Student: What kind of surface does the binder cover? The target is a sterol carrier protein from an unclassified Caballeronia, possibly just one domain of it.

Target sequence: MTQTPPDHAPIPARAWFQRFAGHLEQDDDFRAHGRWLTARIAYRCDQQTVVMQIDRGIVLDVVEGYSESDYLISGTREQWNVLFEAGWGLVRLYRTGTLTVRADPVRLMQNWKALFFITEAMRHFSGHA

Starting minibinder: MESRRLRLTITDDGKEYIVKLDDSDVSIEDEVDDDDGLSFKITLRGVEVQIMPNPDGGPPDYLIVIKDKETGKVLRSFKTDDWRVEELD

In silico complex, binder last:
């Protein structure tokens, strides 16, 4: 049985992330700043996780459930709603502790801009999907 | 921070500037800029490199500043989006 998520946040909807992957690969900002990105990014909302596996800016796989990842971006459902409803970018969400970003500091520095634009694309995709 | 061999490459107006981060006591800290985003401070022997959002908004989206660590004097700055950090094997 297919169900719509109970609010506006896409997480933990694997199907949403699969559709989002197509949007992300065509997003001009992500193409400019994320085409070198090779990483596994875990998005966790409460107890549920989706992992995007990206190779040189192309989303290869979307996996439900936590697995070893380079980046873990996490928060509660209410915290994720701040992204989708209030329009905050990743920097503000990180600075205020609204979302937690766990990563090796070097990897974070190398790919912060890519992560930022993935998050912007998520917000924009959710508003127009 | 573990001992790692890193290289920062900055390209500005077609010229490459390389900061070798190996063999130093390198620490990397993120700093949150209230107005413009996330910046990174790389501390080396004698110098500090700060990579921050362009205060003029952009493009280019980044300002990179290399300072003398002890005096705070700016040794060089770049406004560029063409920069990367690589781990050397």
């Amino acid at each position: 049985m297919t169900q719509t998520p109970p609010d506006h946040a896409p997480i933990p909807a694997r199907a949403w992330f699969q559709r989002f992957a197509g949007h992300l690969e065509q997003d001009d900002d992500f193409r400019a700043h994320g085409r070198w990105l090779t990483a596994r990014i875990a998005y966790r909302c409460d107890q549920q996780t989706v992992v995007m596996q990206i190779d040189r800016g192309i989303v290869l796989d979307v996996v439900e459930g936590y697995s070893e990842s380079d980046y873990l971006i996490s928060g509660t459902r209410e915290q994720w709603n701040v992204l989708f409803e209030a329009g905050w970018g990743l920097v503000r969400l990180y600075r205020t502790g609204t979302l937690t970003v766990r990563a090796d500091p070097v990897r974070l520095m190398q790919n912060w801009k890519a992560l930022f634009f993935i998050t912007e694309a998520m917000r924009h995709f959710s508003g127009h999907a | 921070m573990e001992s790692r061999r890193l290289r920062l490459t900055i390209t500005d107006d077609g010229k490459e500037y390389i900061v070798k981060l190996d063999d130093s006591d390198v620490s990397i800290e993120d700093e949150v800029d209230d107005d413009d985003g996330l910046s990174f401070k790389i501390t080396l022997r004698g110098v500090e490199v700060q990579i921050m959002p362009n205060p003029d908004g952009g493009p280019p989206d980044y300002l990179i500043v290399i300072k003398d660590k002890e005096t705070g004097k700016v040794l060089r700055s770049f406004k560029t989006d063409d920069w990367r950090v690589e781990e050397l094997d």

Tutor: The site is almost entirely helical. It includes the target's nonpolar V91, P105, V106, L108 and M109, aromatic Y94, W112, F116 and F117, and charged R92, R95, D104 and K113. All structures and outcomes here are computed, and none is measured in an experiment. The starting binder has no reliable placement on the target.

Student: The first trial is F40Q, in the binder's fourth strand. What happens?

Tutor: It comes out behind in the prediction. A nonpolar ring gives way to a polar amide, but neither version is docked with confidence, so no contact explains the result. The starting design remains the parent sequence, the one that edits are made on and compared with.

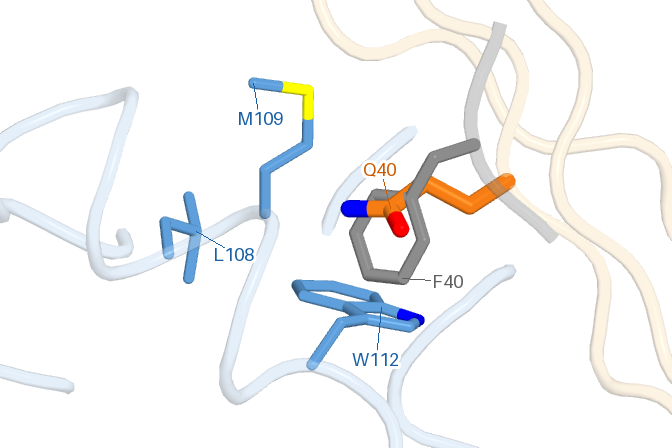
F40Q near target L108, M109 and W112, with the old binder laid onto the new pose, the old side chain gray, the new one orange and target residues blue. Dashes in these pictures mark polar contacts in a single prediction; some don't hold up in repeat predictions, and the text doesn't count them.

Student: What about F40L?

Tutor: That is a poorer predicted binder than the parent sequence. Leucine is nonpolar but smaller and without a ring. The placement remains too uncertain to say why that matters.

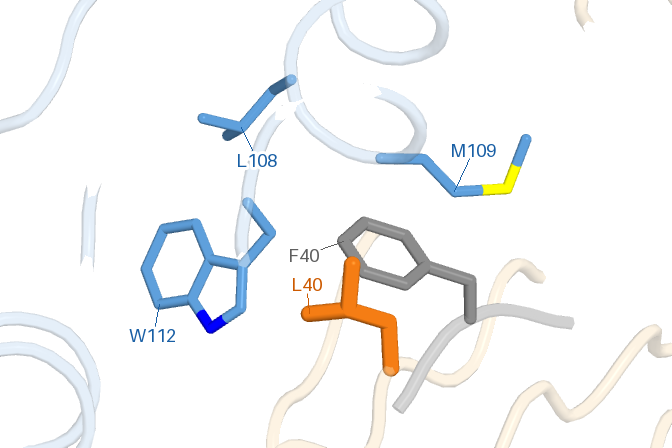
F40L beside target L108, M109 and W112.

Student: And D30V, in the third strand?

Tutor: Predicted affinity is essentially unchanged. Trading a negative charge for a small nonpolar side chain leaves the docking unsettled, and the edit is not kept.

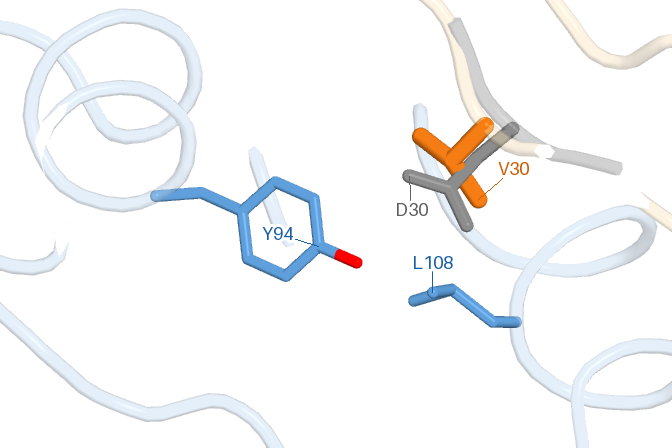
D30V with target Y94 and L108.

Student: How does F40Y fare?

Tutor: It is predicted to bind worse. Tyrosine adds only a hydroxyl to the ring, but there is still no dependable interface in which to trace its effect.

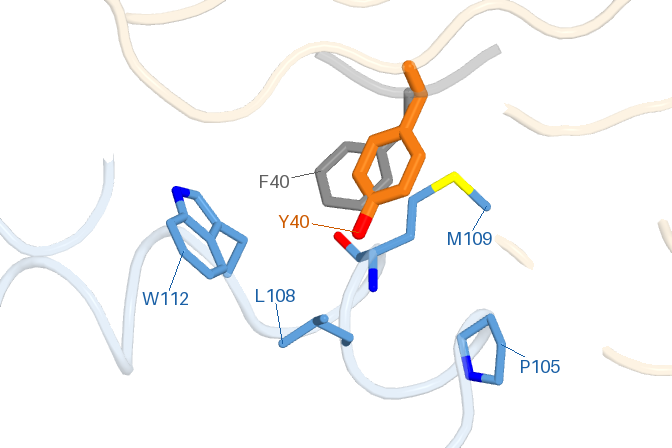
F40Y among target P105, L108, M109 and W112.

Student: What does D61W do, in a binder loop?

Tutor: It comes out about level in the prediction. A large aromatic in place of the acid does not settle the binder on the target, so the parent sequence stays.

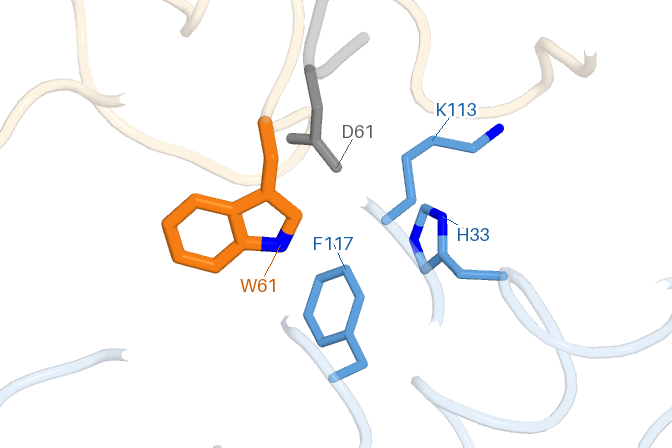
D61W near target H33, K113 and F117.

Student: And L38M, in the fourth strand?

Tutor: Predicted affinity increases. The binder now has a credible placement, with M38 resting against the target's V91, Y94 and W112. Methionine is longer and more flexible than branched leucine, which may let it fit among these nonpolar and aromatic groups. L38M enters the parent sequence.

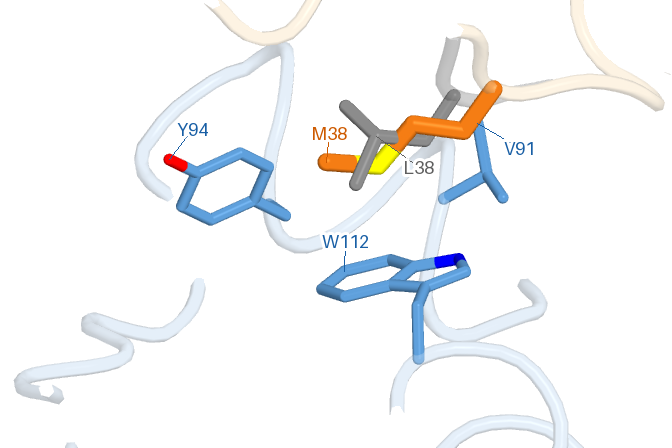
L38M with target V91, Y94 and W112.

Student: What follows from V32D, in the third strand?

Tutor: This variant comes out behind in the prediction. The binder's V32 lies against target R95, and with aspartate the whole placement becomes uncertain again. An acid might seem a natural partner for arginine, but arginine also has a hydrocarbon stem, and valine may be making use of that.

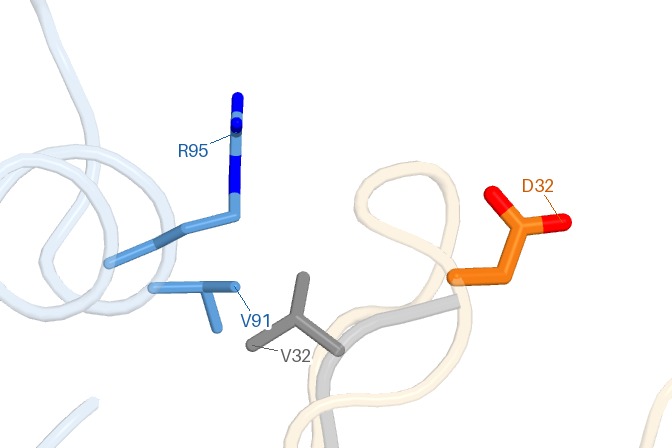
V32D near target V91 and R95, with the variant laid onto the earlier design's pose.

Student: What about P53F, in the fifth strand?

Tutor: It is a far better predicted binder. Proline has no consistent contact with the target, whereas phenylalanine reaches V91, W112, K113 and F116. The ring probably fills a nonpolar space bordered by the aromatics and the lysine's stem, and removing proline may also suit the strand.

Elsewhere, binder I51 now meets target M109, binder P55 meets F116, and binder D81 forms a salt bridge with K113. The parent sequence now carries L38M and P53F.

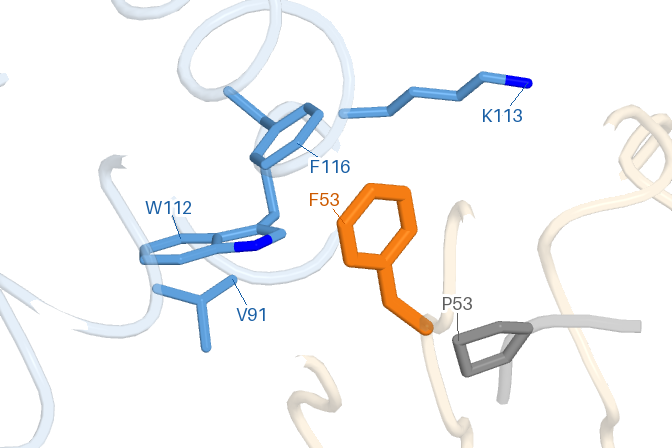
P53F among target V91, W112, K113 and F116.

Student: How does Y62E do, in the sixth strand?

Tutor: Predicted affinity decreases. The binder's Y62 lies along target K113 and hydrogen bonds to its backbone. Glutamate replaces both interactions with a salt bridge to that lysine. Binder I51 also loses M109, V85 loses V106, and the backbone hydrogen bond from D35 to R95 goes. The charge pair apparently does not make up for these losses.

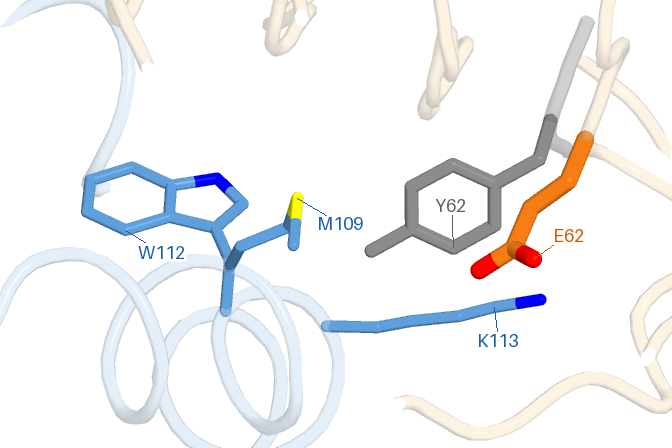
Y62E beside target M109, W112 and K113.

Student: And F40W on this parent sequence?

Tutor: The prediction is about even. Binder F40 nestles against the target's L108, M109 and W112. Tryptophan keeps M109 and W112 but gives up L108, and the hydrogen bond from binder D35 to R95 is lost. A larger, mostly nonpolar ring seems tolerated without adding anything, so F40 stays.

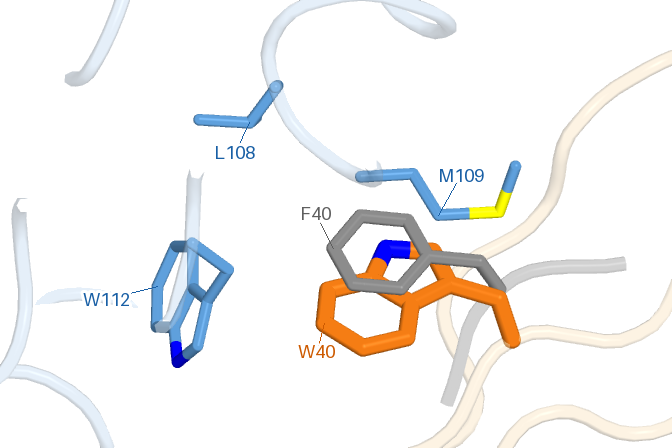
F40W with target L108, M109 and W112.

Student: What does F40L do in this setting?

Tutor: It is predicted to bind far worse. Leucine keeps target M109 and picks up P105, but loses L108 and W112. Binder R4 and L6 also leave V106, and I42 leaves M109, although Y62 gains a hydrogen bond to the M109 backbone. Leucine is probably too small to span the patch that a ring covers.

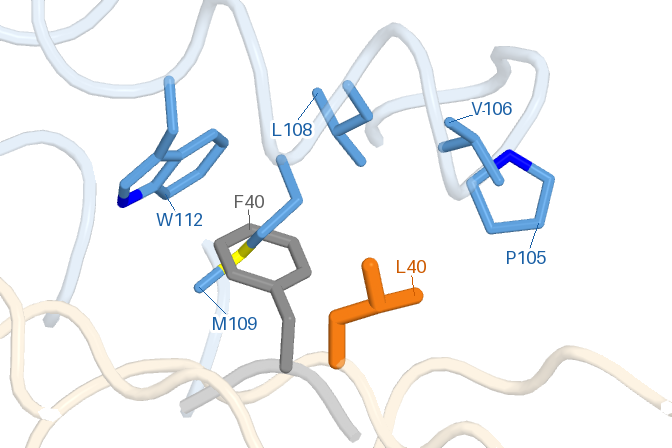
F40L among target P105, V106, L108, M109 and W112.

Student: What about D34K, in a binder loop?

Tutor: The result is a poorer predicted binder. D34 makes a backbone hydrogen bond with target R95. Lysine holds no lasting contact, and the neighbouring D35 loses its bond to R95 too. Placing a positive charge near the arginine may push this acidic loop away.

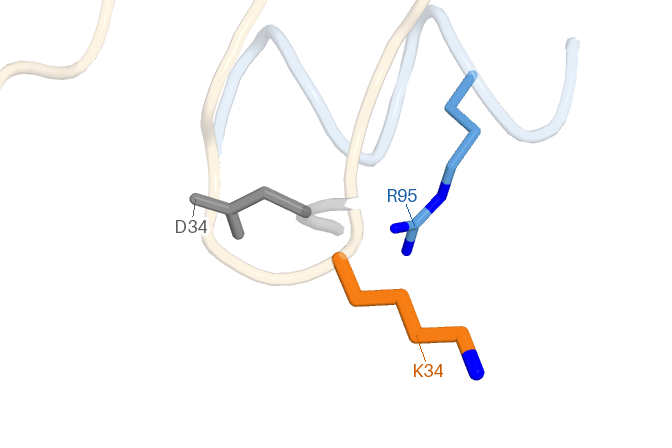
D34K near target R95.

Student: And F53Y?

Tutor: It comes out far behind in the prediction. Tyrosine retains the target's W112 and K113 but loses V91 and F116. Binder D30 gains contact with R95 and D36 with F116, while D35 loses its bond to R95 and Y62 stops packing against K113. The hydroxyl may lack room or a partner here, forcing the ring to sit differently.

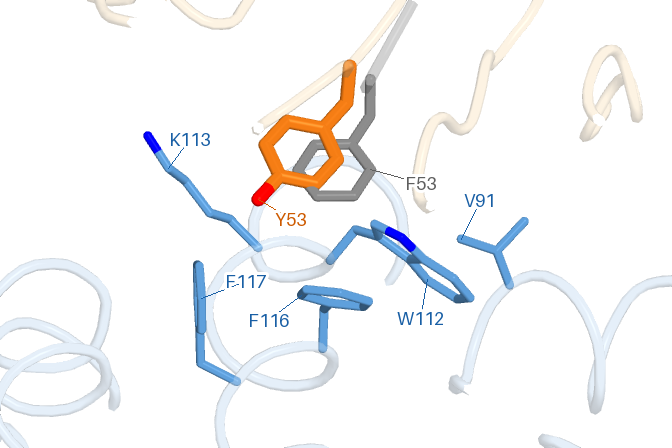
F53Y with target V91, W112, K113, F116 and F117.

Student: How does Y62R fare?

Tutor: It is predicted to bind worse. Arginine keeps neither of tyrosine's interactions with target K113 and finds no stable substitute. Binder I28 gains M109, but I51 loses it, and D35 loses its bond to R95. Repulsion from the lysine could contribute, but since glutamate also falls behind, the likelier common cause is losing tyrosine's ring and hydrogen bond.

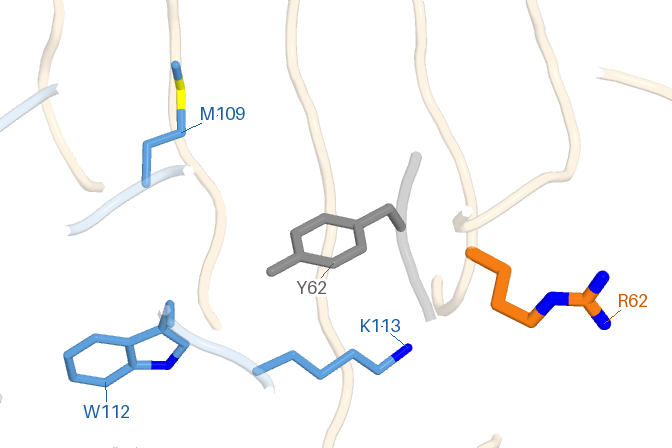
Y62R beside target M109, W112 and K113.

Student: What happens with F53N?

Tutor: Predicted affinity decreases sharply. Asparagine hydrogen bonds to target K113 but gives up the ring's packing against V91, W112, K113 and F116. Binder V32 gains V91, while P55 loses F116, D61 its salt bridge to K113, and D35 its bond to R95. A small polar group seems a poor exchange for filling this nonpolar space.

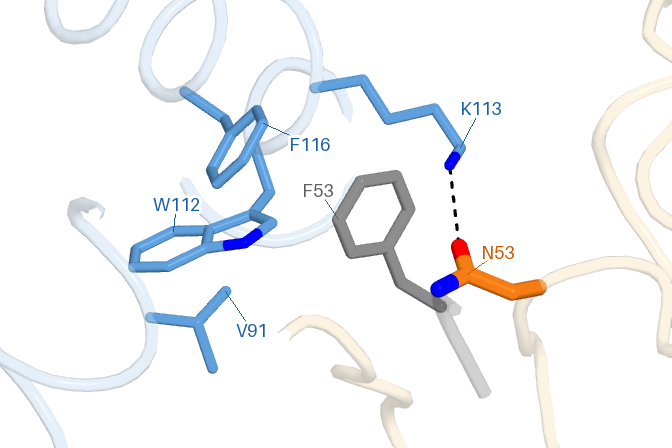
F53N among target V91, W112, K113 and F116.

Student: And G37I, in the fourth strand?

Tutor: It comes out ahead in the prediction. Glycine's backbone hydrogen bond with target R95 disappears, as does that of binder D35, and isoleucine itself makes no persistent contact. The gains are nearby: binder D36 forms a salt bridge with R95 and leans on R92, and V32 reaches V91.

Isoleucine favors strand geometry and is much less flexible than glycine, so it may act by positioning its neighbours. G37I joins the parent sequence.

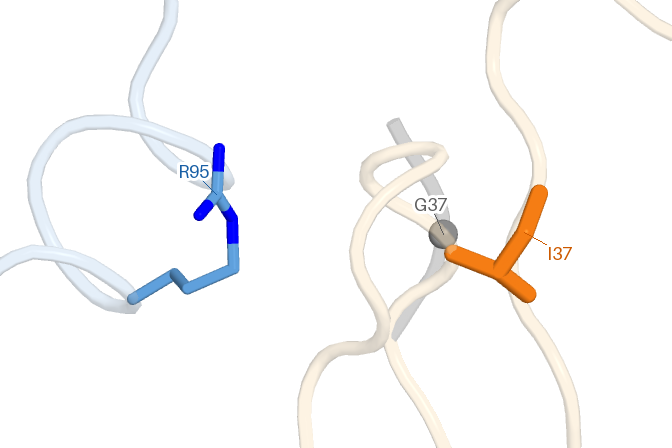
G37I near target R95.

Student: What does I42Q do, further along that strand?

Tutor: That makes a much poorer predicted binder. I42 presses against target M109, which glutamine only grazes. The binder shifts, its D30 losing both packing and a hydrogen bond with Y94, and its V32 losing V91. A polar amide probably suits the methionine poorly, and this local contact may help hold the whole sheet in place.

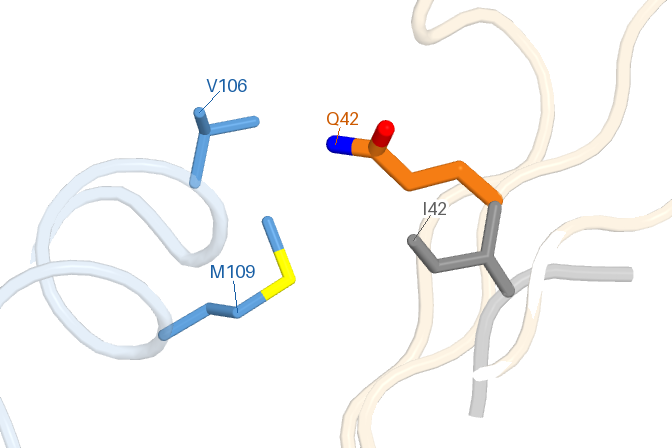
I42Q with target V106 and M109.

Student: How does F40Y do on the current parent sequence?

Tutor: Predicted affinity decreases. Of phenylalanine's target partners L108, M109 and W112, tyrosine keeps only M109. Binder I28 also loses P105, I51 loses M109, and Y62 loses its hydrogen bond to the K113 backbone. Since tryptophan is tolerated in an earlier parent sequence, bulk alone is an unlikely cause. The hydroxyl at the ring's tip may be awkward to bury.

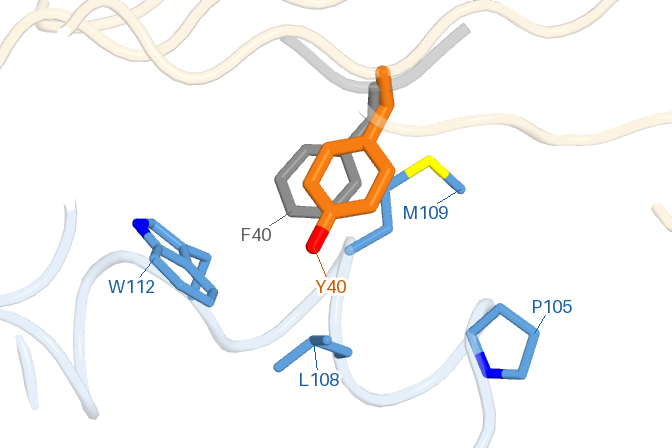
F40Y beside target P105, L108, M109 and W112.

Student: And F53M?

Tutor: It is predicted to bind much worse. Methionine merely brushes target K113 and misses V91, W112 and F116. Binder I28 gains M109, but P55 loses F116, and K113 loses its hydrogen bond with binder Y62 and its salt bridge with D81. Being nonpolar is apparently not enough here, and the broad, flat ring seems to matter.

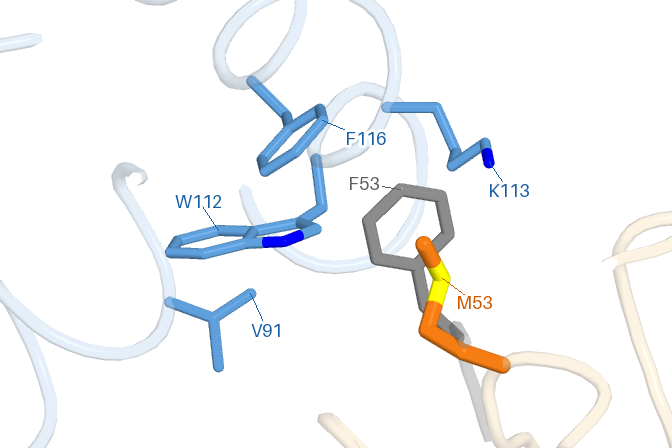
F53M with target V91, W112, K113 and F116.

Student: Which design is best overall?

Tutor: The one carrying G37I, L38M and P53F. It is predicted to bind far better than the start, and its interface is modelled with confidence.

Final sequence: MESRRLRLTITDDGKEYIVKLDDSDVSIEDEVDDDDIMSFKITLRGVEVQIMFNPDGGPPDYLIVIKDKETGKVLRSFKTDDWRVEELD

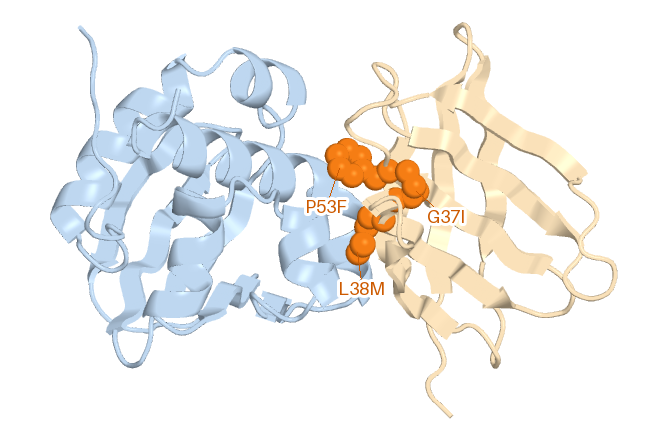
The whole final complex, with the target pale blue, the binder pale orange and the side chains that differ from the start as orange spheres.

Student: So what does this target want from a binder?

Tutor: The predictions favor a sheet that lays nonpolar side chains across the target's helices. The binder's F53 covers V91, W112, K113 and F116, and no alternative tried comes close. Position 40 favors phenylalanine over L108, M109 and W112, with tryptophan about equal. Flexible M38 fits against V91, Y94 and W112, I42 against M109, and V32 against V91 and R95.

Around that core, the predictions favor Y62 for packing and hydrogen bonding at target K113, and isoleucine over glycine at binder position 37, probably for backbone shape. Binder D36 pairs with R95, and D61 and D81 with K113, though replacing D61 is tried only before the docking settles. Binder R4, W83 and V85 extend the interface around D104, V106, M109 and Q110, but are never edited.

The predictions disfavor smaller side chains or an added hydroxyl at binder positions 40 and 53, glutamine at 42, aspartate at 32, lysine at 34, and either charge at 62. In these trials, a new salt bridge or hydrogen bond does not compensate for losing a well-placed aromatic ring.